# Shaping a nanobody against a helix-turn-helix protein

The target was a helix-turn-helix domain-containing protein from Pseudomonadota.

Target sequence: MEVAHLNQKQLAVRWCISEATLERWRSAGIGPKFLKLCGRALYRQADIEAYEESCLATSTKTVVAQVSVS

Starting nanobody, numbered sequentially: EVQLVESGGGLVQPGGSLRLSCAASGFTSGPYFESWVRQAPGKGLEWVSYINSGGTYTNYADSVKGRFTISRDNSKNTLYLQMNSLRAEDTASYYCARVDLENPEYKVWGQGTLVTVSS

Folding the sequences together gives this model.
């Protein structure tokens, strides 16, 4: 059974960023979970989506900042 | 500073269509996603769809896949959500958001636009 994974280049295309950016993010602890296979990073589709959803959902407590100041 | 303003909500019959707009003012540097998130009465927030900054990748929640289409017009700095085959369970306040993927704690939210699907 084929497991859905993206390599570094594929994820870079998906997010419109460079591969170098993904390398820096992994070193800084930014981004989705990844697997190391023979020294290369692989990203499970579910982990990519979990990161995207966490970026989109965890801001619920900041909604007030854009509503009104008065 | 970036401000987002949603529009296009309203009352629509089941099976109908509606297009939401999110006009952005200001600028964002760096990688970001734009998304639609909705909140039905008495429920928590549910992400609906997102699009990358280049407009080349989109994704949808299973509950709306095949019925909603996210798009953007970079010349107008505007995000769209085309909603087709609307159902009563799509009734919610719809918010657009811009999320910095490198610093996801920095998010910009609109005020929301209400969509009511009722016969």
């Amino acid at each position: 059974m084929e497991v859905a994974h993206l390599n570094q280049k594929q994820l870079a295309v998906r997010w419109c960023i460079s591969e170098a950016t993904l390398e820096r993010w992994r070193s800084a602890g930014i981004g989705p979970k990844f697997l190391k296979l023979c020294g290369r990073a692989l990203y499970r589709q579910a982990d990519i989506e979990a990161y995207e959803e966490s970026c989109l959902a965890t801001s619920t407590k900041t909604v007030v900042a854009q509503v009104s100041v008065s | 500073e970036v401000q987002l303003v949603e529009s296009g909500g309203g009352l629509v019959q089941p099976g109908g269509s509606l297009r939401l707009s999110c006009a952005a003012s200001g600028f964002t540097s760096g990688p970001y996603f734009e998304s639609w998130v909705r909140q039905a009465p008495g429920k928590g927030l549910e992400w609906v769809s997102y699009i990358n900054s280049g407009g080349t990748y989109t994704n949808y929640a299973d509950s709306v896949k095949g019925r909603f289409t996210i798009s953007r017009d970079n010349s107008k700095n505007t995000l769209y959500l085309q909603m087709n085959s609307l159902r009563a369970e799509d009734t919610a306040s719809y918010y657009c958001a811009r999320v910095d993927l490198e610093n996801p704690e920095y998010k910009v939210w609109g005020q929301g636009t209400l969509v009511t699907v009722s016969s």

All structures and effects on binding were computed from predicted models of the interface, not measured.

## 1. T56S, E105S

Together, T56S and E105S were predicted to leave the complex about as stable as before. The binder's Thr56 had only grazed target Cys16, and neither Glu105 nor the new serines held a lasting contact, so little was at stake. The starting design remained the reference.

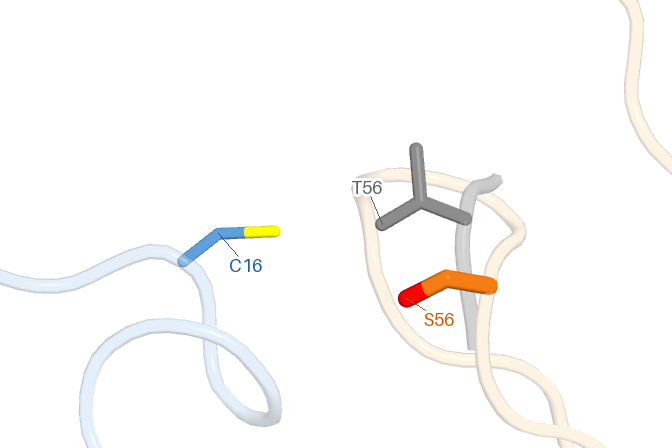
T56S beside target Cys16, with the old side chain gray, the new one orange and target residues blue. Throughout, dashed lines are the polar contacts of just the one model drawn; some don't hold up in repeat predictions, and the text doesn't count them.

## 2. Y50F

Y50F made little difference to predicted stability and was not kept. In CDR2, Tyr50 had hydrogen-bonded to target Arg14 and Glu52 and packed against Glu52 and Leu56. Phenylalanine preserves the ring without the bonding hydroxyl, but this variant's placement was too uncertain to show how it coped.

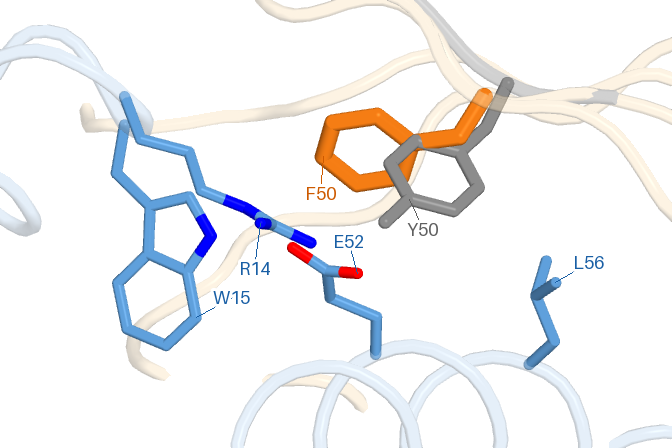
Y50F among target Arg14, Trp15, Glu52 and Leu56.

## 3. Y50R, K107R, V108D

Combining Y50R, K107R and V108D was predicted to destabilize the complex, so the reference stood. Binder Lys107 had hydrogen-bonded to the backbone of target Cys55, while Val108 rested on target Gln66. Putting charges at the packing positions 50 and 108 may have hurt, though no reliable pose emerged.

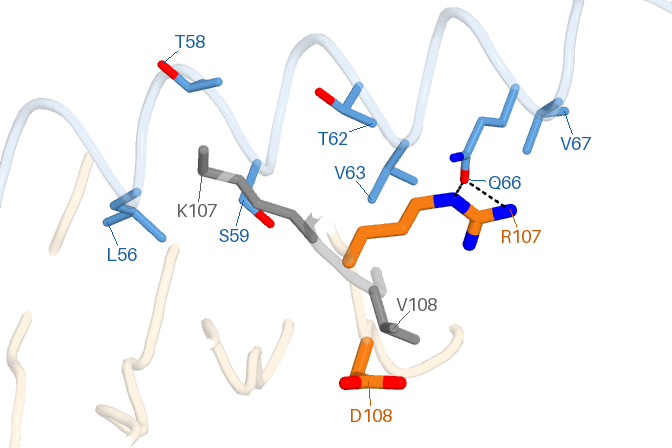
K107R and V108D near target Leu56, Ser59, Val63 and Gln66.

## 4. K107S

K107S was predicted to stabilize the complex, and this variant became the reference. Serine gave up lysine's contacts with target Cys55 and Leu56 and merely brushed Ser59. The binder shifted, bringing its Leu101 against target Tyr51 and its Pro104 against target Thr58, while its Phe33 and Tyr50 left target Trp15 and Leu56, respectively. A shorter side chain perhaps let CDR3 settle better along the helix.

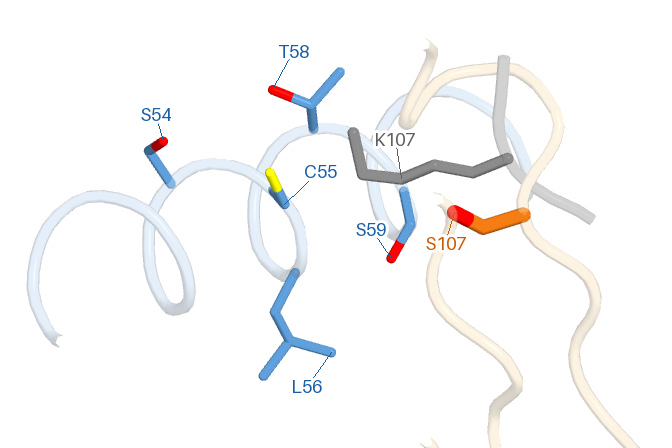
K107S alongside target Cys55, Leu56, Thr58 and Ser59.

## 5. P31Y, G54N, P104L

A large destabilization was predicted for P31Y, G54N and P104L, and none was retained. Binder Pro31 had lain against target Ile17 and Trp25, Pro104 against target Cys55 and Thr58, and Gly54 near target Cys16. Losing two compact, rigid prolines could have disturbed both packing and loop shape, but the new arrangement was unresolved.

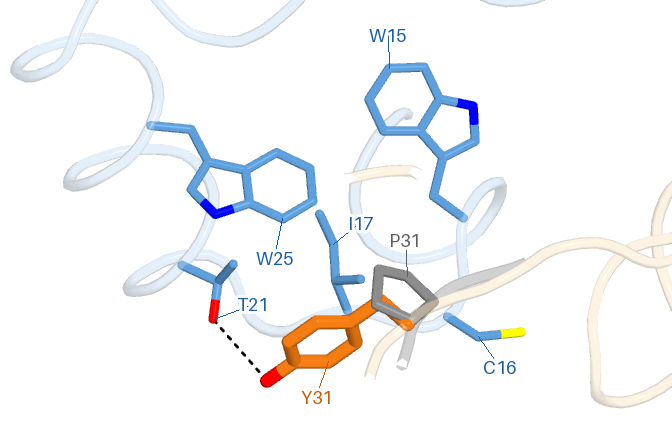
P31Y near target Trp15, Ile17 and Trp25.

## 6. Y50F, G54R

Pairing Y50F with G54R stabilized the modelled complex, and both entered the reference. Binder Phe50 lost the hydrogen bond to target Glu52 but still packed there. Arg54 leaned on target Cys16, which glycine had scarcely reached, and binder Asn52 gained contact with it too. Since Y50F had earlier been neutral, arginine's reach is a plausible explanation, although that comparison used a different background.

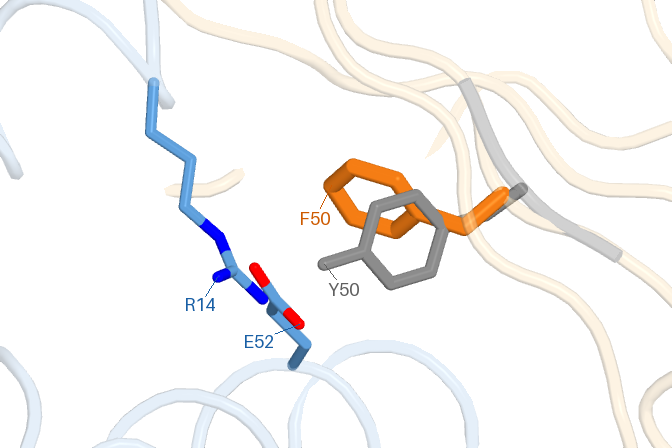
Y50F with target Arg14 and Glu52.

## 7. F33L, Y57W, N103Y

F33L, Y57W and N103Y were jointly predicted to stabilize the complex and were carried forward. Binder Leu33 kept phenylalanine's contact with target Glu52, while position 103 stayed off the interface. Trp57 lost tyrosine's hydrogen bond to target Arg14 but packed there with a broader ring, generally a good partner for arginine. Elsewhere, binder Phe50 gained target Leu56 and binder Leu101 lost its packing against target Tyr51.

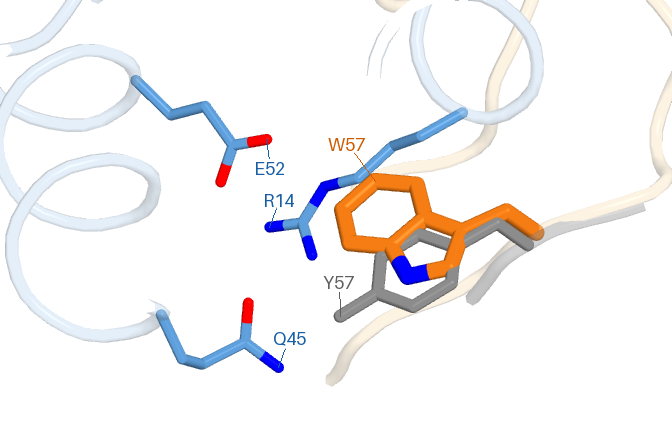
Y57W near target Arg14, Gln45 and Glu52.

## 8. F50G, N52F, E105Q

With F50G, N52F and E105Q, predicted stability fell sharply, leaving the reference unchanged. Glycine removed the ring covering target Glu52 and Leu56, and phenylalanine could not reproduce binder Asn52's hydrogen bond to the backbone of target Arg14. Binder Glu105 had been peripheral. Without a trustworthy pose, the first two replacements were only suspects.

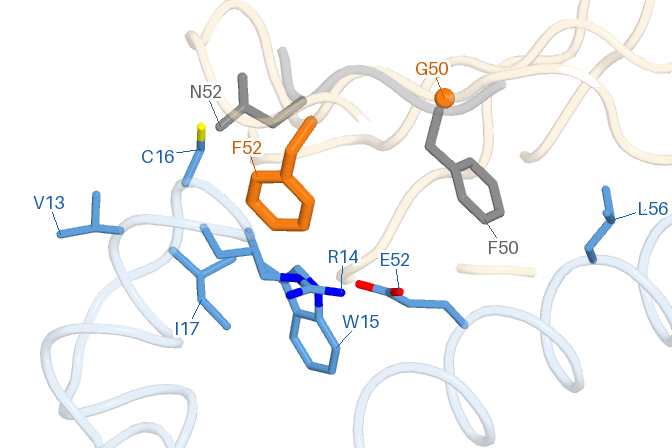
N52F and F50G laid onto the earlier design's pose, near target Arg14, Cys16, Glu52 and Leu56.

## 9. N52I

N52I alone was predicted to destabilize the complex severely and was dropped. Isoleucine packed against target Arg14 and Glu52 but lacked the amide that had bonded to Arg14's backbone. Binder Arg54 also lost target Cys16. New contacts elsewhere did not compensate, suggesting that this site needed a precisely placed polar group.

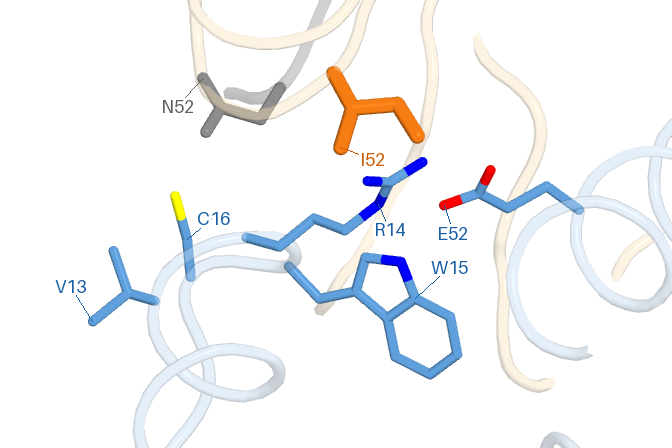
N52I among target Arg14, Cys16 and Glu52.

## 10. S107Y

The prediction for S107Y was a far less stable complex, so serine stayed. In the reference, binder Ser107 now nestled against target Ser59, whereas tyrosine found no steady partner. The ring was probably too bulky to fit beside the helix, consistent with the earlier gain from shortening lysine.

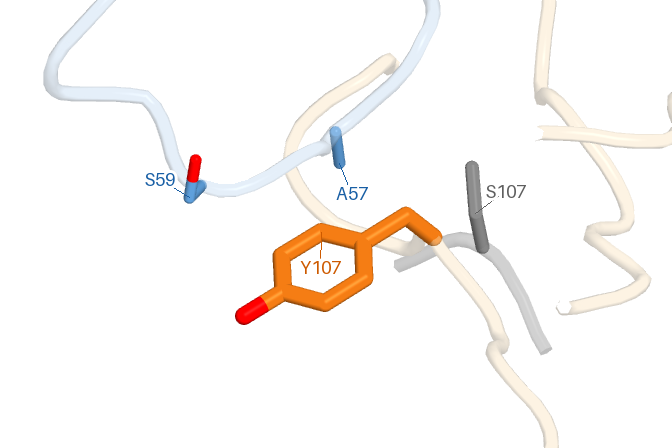
S107Y near target Ala57 and Ser59.

## 11. F50Y, N52L, S107Q

F50Y, N52L and S107Q strongly destabilized the predicted complex and were discarded. In a shifted pose, binder Tyr50 regained its hydrogen bond to target Glu52. However, Leu52 lay against target Arg14 and Trp15 without the backbone bond, and Gln107 exchanged target Ser59 for a glancing touch on Thr62. Both losses echoed the single replacements at those positions.

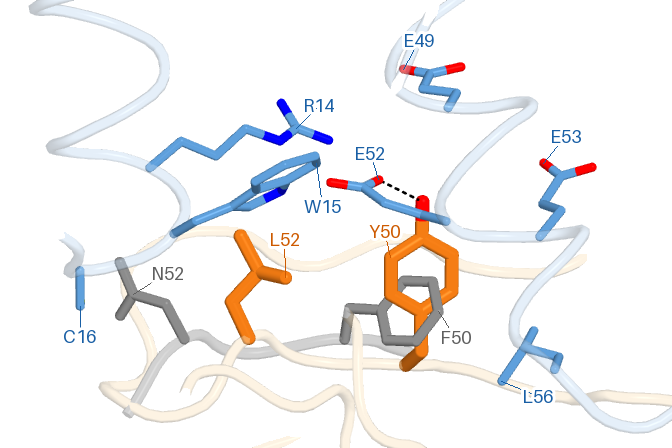
F50Y and N52L with target Arg14, Trp15, Glu52 and Leu56.

## 12. L33D, L101F, P104K

Introducing L33D, L101F and P104K was predicted to weaken the complex greatly, and the reference held. Binder Leu101 had packed against target Trp15 and Trp25, its backbone hydrogen-bonding to target Tyr51. Enlarging it while charging two other nonpolar contact residues may have spoiled the fit, but the variant could not be placed reliably.

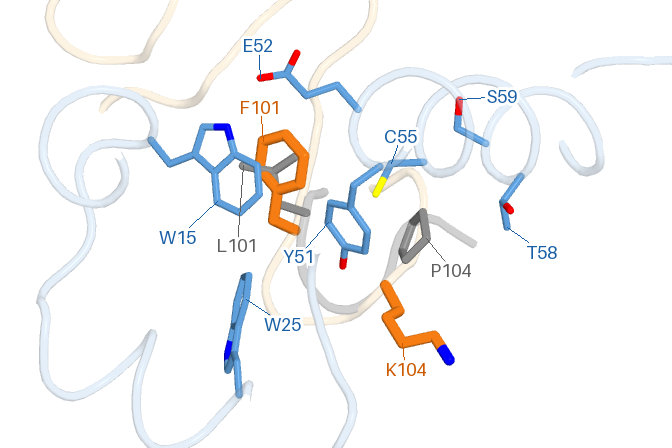
L101F and P104K superimposed on the earlier design's pose, near target Trp15, Trp25, Tyr51, Cys55 and Thr58.

## 13. L33F, R54H, E102R

The variant carrying L33F, R54H and E102R was predicted to form a less stable complex and was set aside. Binder Phe33 and His54 still met target Glu52 and Cys16, respectively, and Arg102 added target Ile30 to the existing Trp25 contact. Binder Phe50 lost target Leu56, a possible cost that this variant could not pin on any one replacement.

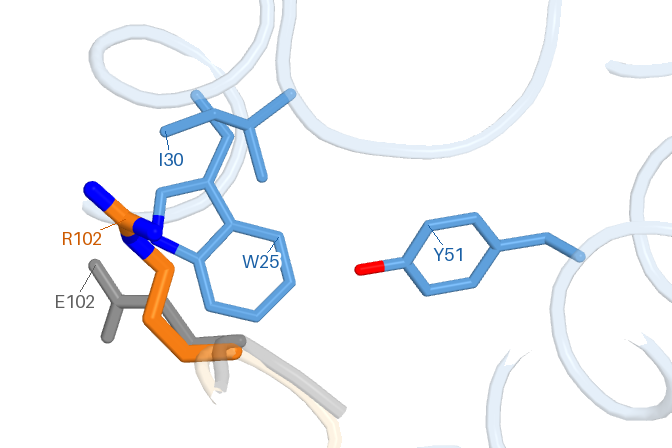
E102R beside target Trp25, Ile30 and Tyr51.

## 14. R54G, W57Y, E105S

R54G, W57Y and E105S brought a steep drop in computed stability and were not adopted. Binder Tyr57 recovered its hydrogen bond to target Arg14, but Gly54 hardly reached target Cys16, and binder Asn52 lost its packing there. Binder Trp109 also left target Leu56, while Ser105 remained marginal. Thinner coverage of the target's Cys16 loop may have contributed.

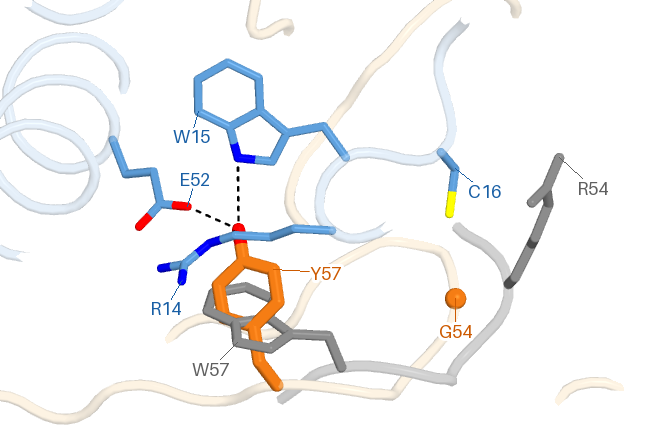
W57Y and R54G near target Arg14, Trp15, Cys16 and Glu52.

## 15. E34D, E105S, Y106F

E34D, E105S and Y106F were predicted to stabilize the complex, giving a new reference. Binder positions 34 and 106 had no lasting target contact before or after, and position 105 still only skimmed target Thr58 and Thr62. The contacts did not explain this gain.

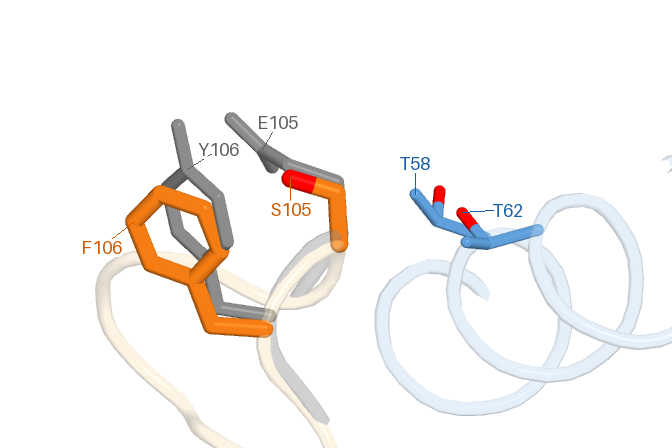
E105S and Y106F with target Thr58 and Thr62.

## 16. S29D

Predicted stability was essentially unchanged by S29D, which was not kept. Neither side chain at this CDR1 position engaged the target, and a new contact between binder Leu101 and target Cys55 brought no evident benefit.

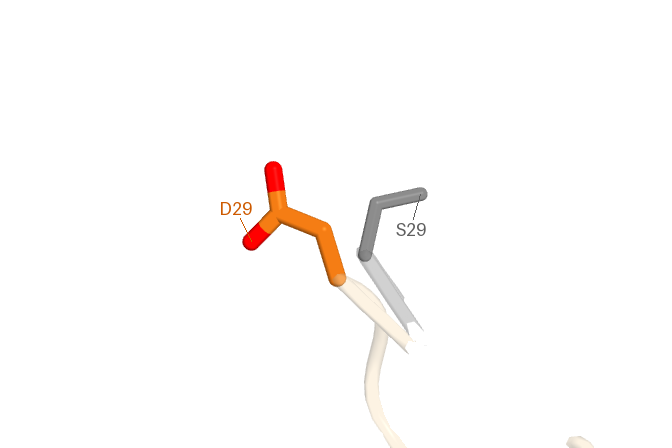
S29D, with no target residue close enough to draw.

## 17. L33F

On its own, L33F was predicted to destabilize the complex, so leucine remained. Both side chains packed against target Glu52, and binder Leu101 even gained packing on target Tyr51. The smaller leucine seemed to fit better, although the contacts did not reveal why.

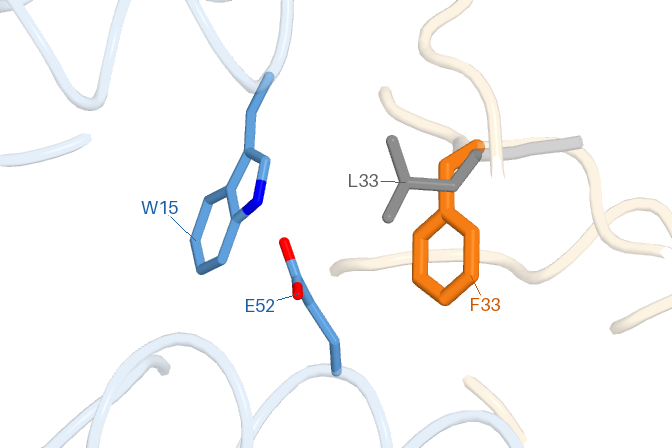
L33F beside target Trp15 and Glu52.

## What this target wants

Variant 15 was the best overall, with a predicted complex far more stable than the starting one. It carried F33L, E34D, Y50F, G54R, Y57W, N103Y, E105S, Y106F and K107S.

Final sequence: EVQLVESGGGLVQPGGSLRLSCAASGFTSGPYLDSWVRQAPGKGLEWVSFINSRGTWTNYADSVKGRFTISRDNSKNTLYLQMNSLRAEDTASYYCARVDLEYPSFSVWGQGTLVTVSS

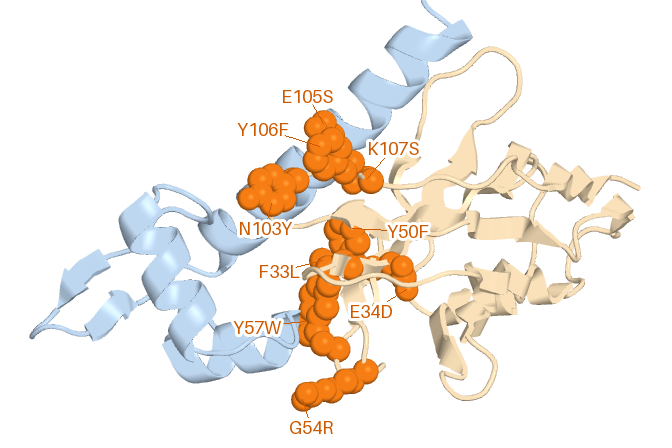
The whole final complex, target pale blue and binder pale orange, with side chains that differ from the start as orange spheres.

The predictions favored largely nonpolar coverage of the target's helices. Binder Pro31 and Leu101 met target Trp25, and binder Val99 and Pro104 met target Cys55. Framework residues Val37, Trp47 and Trp109 joined Phe50 around target Leu56.

The clearest preferences, each isolated by a single replacement, were for asparagine at binder position 52 to bond with the backbone of target Arg14, a small serine at 107 beside target Ser59, and leucine over phenylalanine at 33. Combined replacements also supported an aromatic ring at 50, arginine at 54 against target Cys16, and tryptophan at 57 against target Arg14.

The predictions argued against hydrophobic replacements of binder Asn52 and bulk at 107. Less directly, they disfavored charge at 33 or 50 and losing the prolines at 31 and 104. Hydrogen bonds appeared unequal in value: the favored design gave up those from binder Tyr50, Tyr57 and Lys107, but kept the one from Asn52.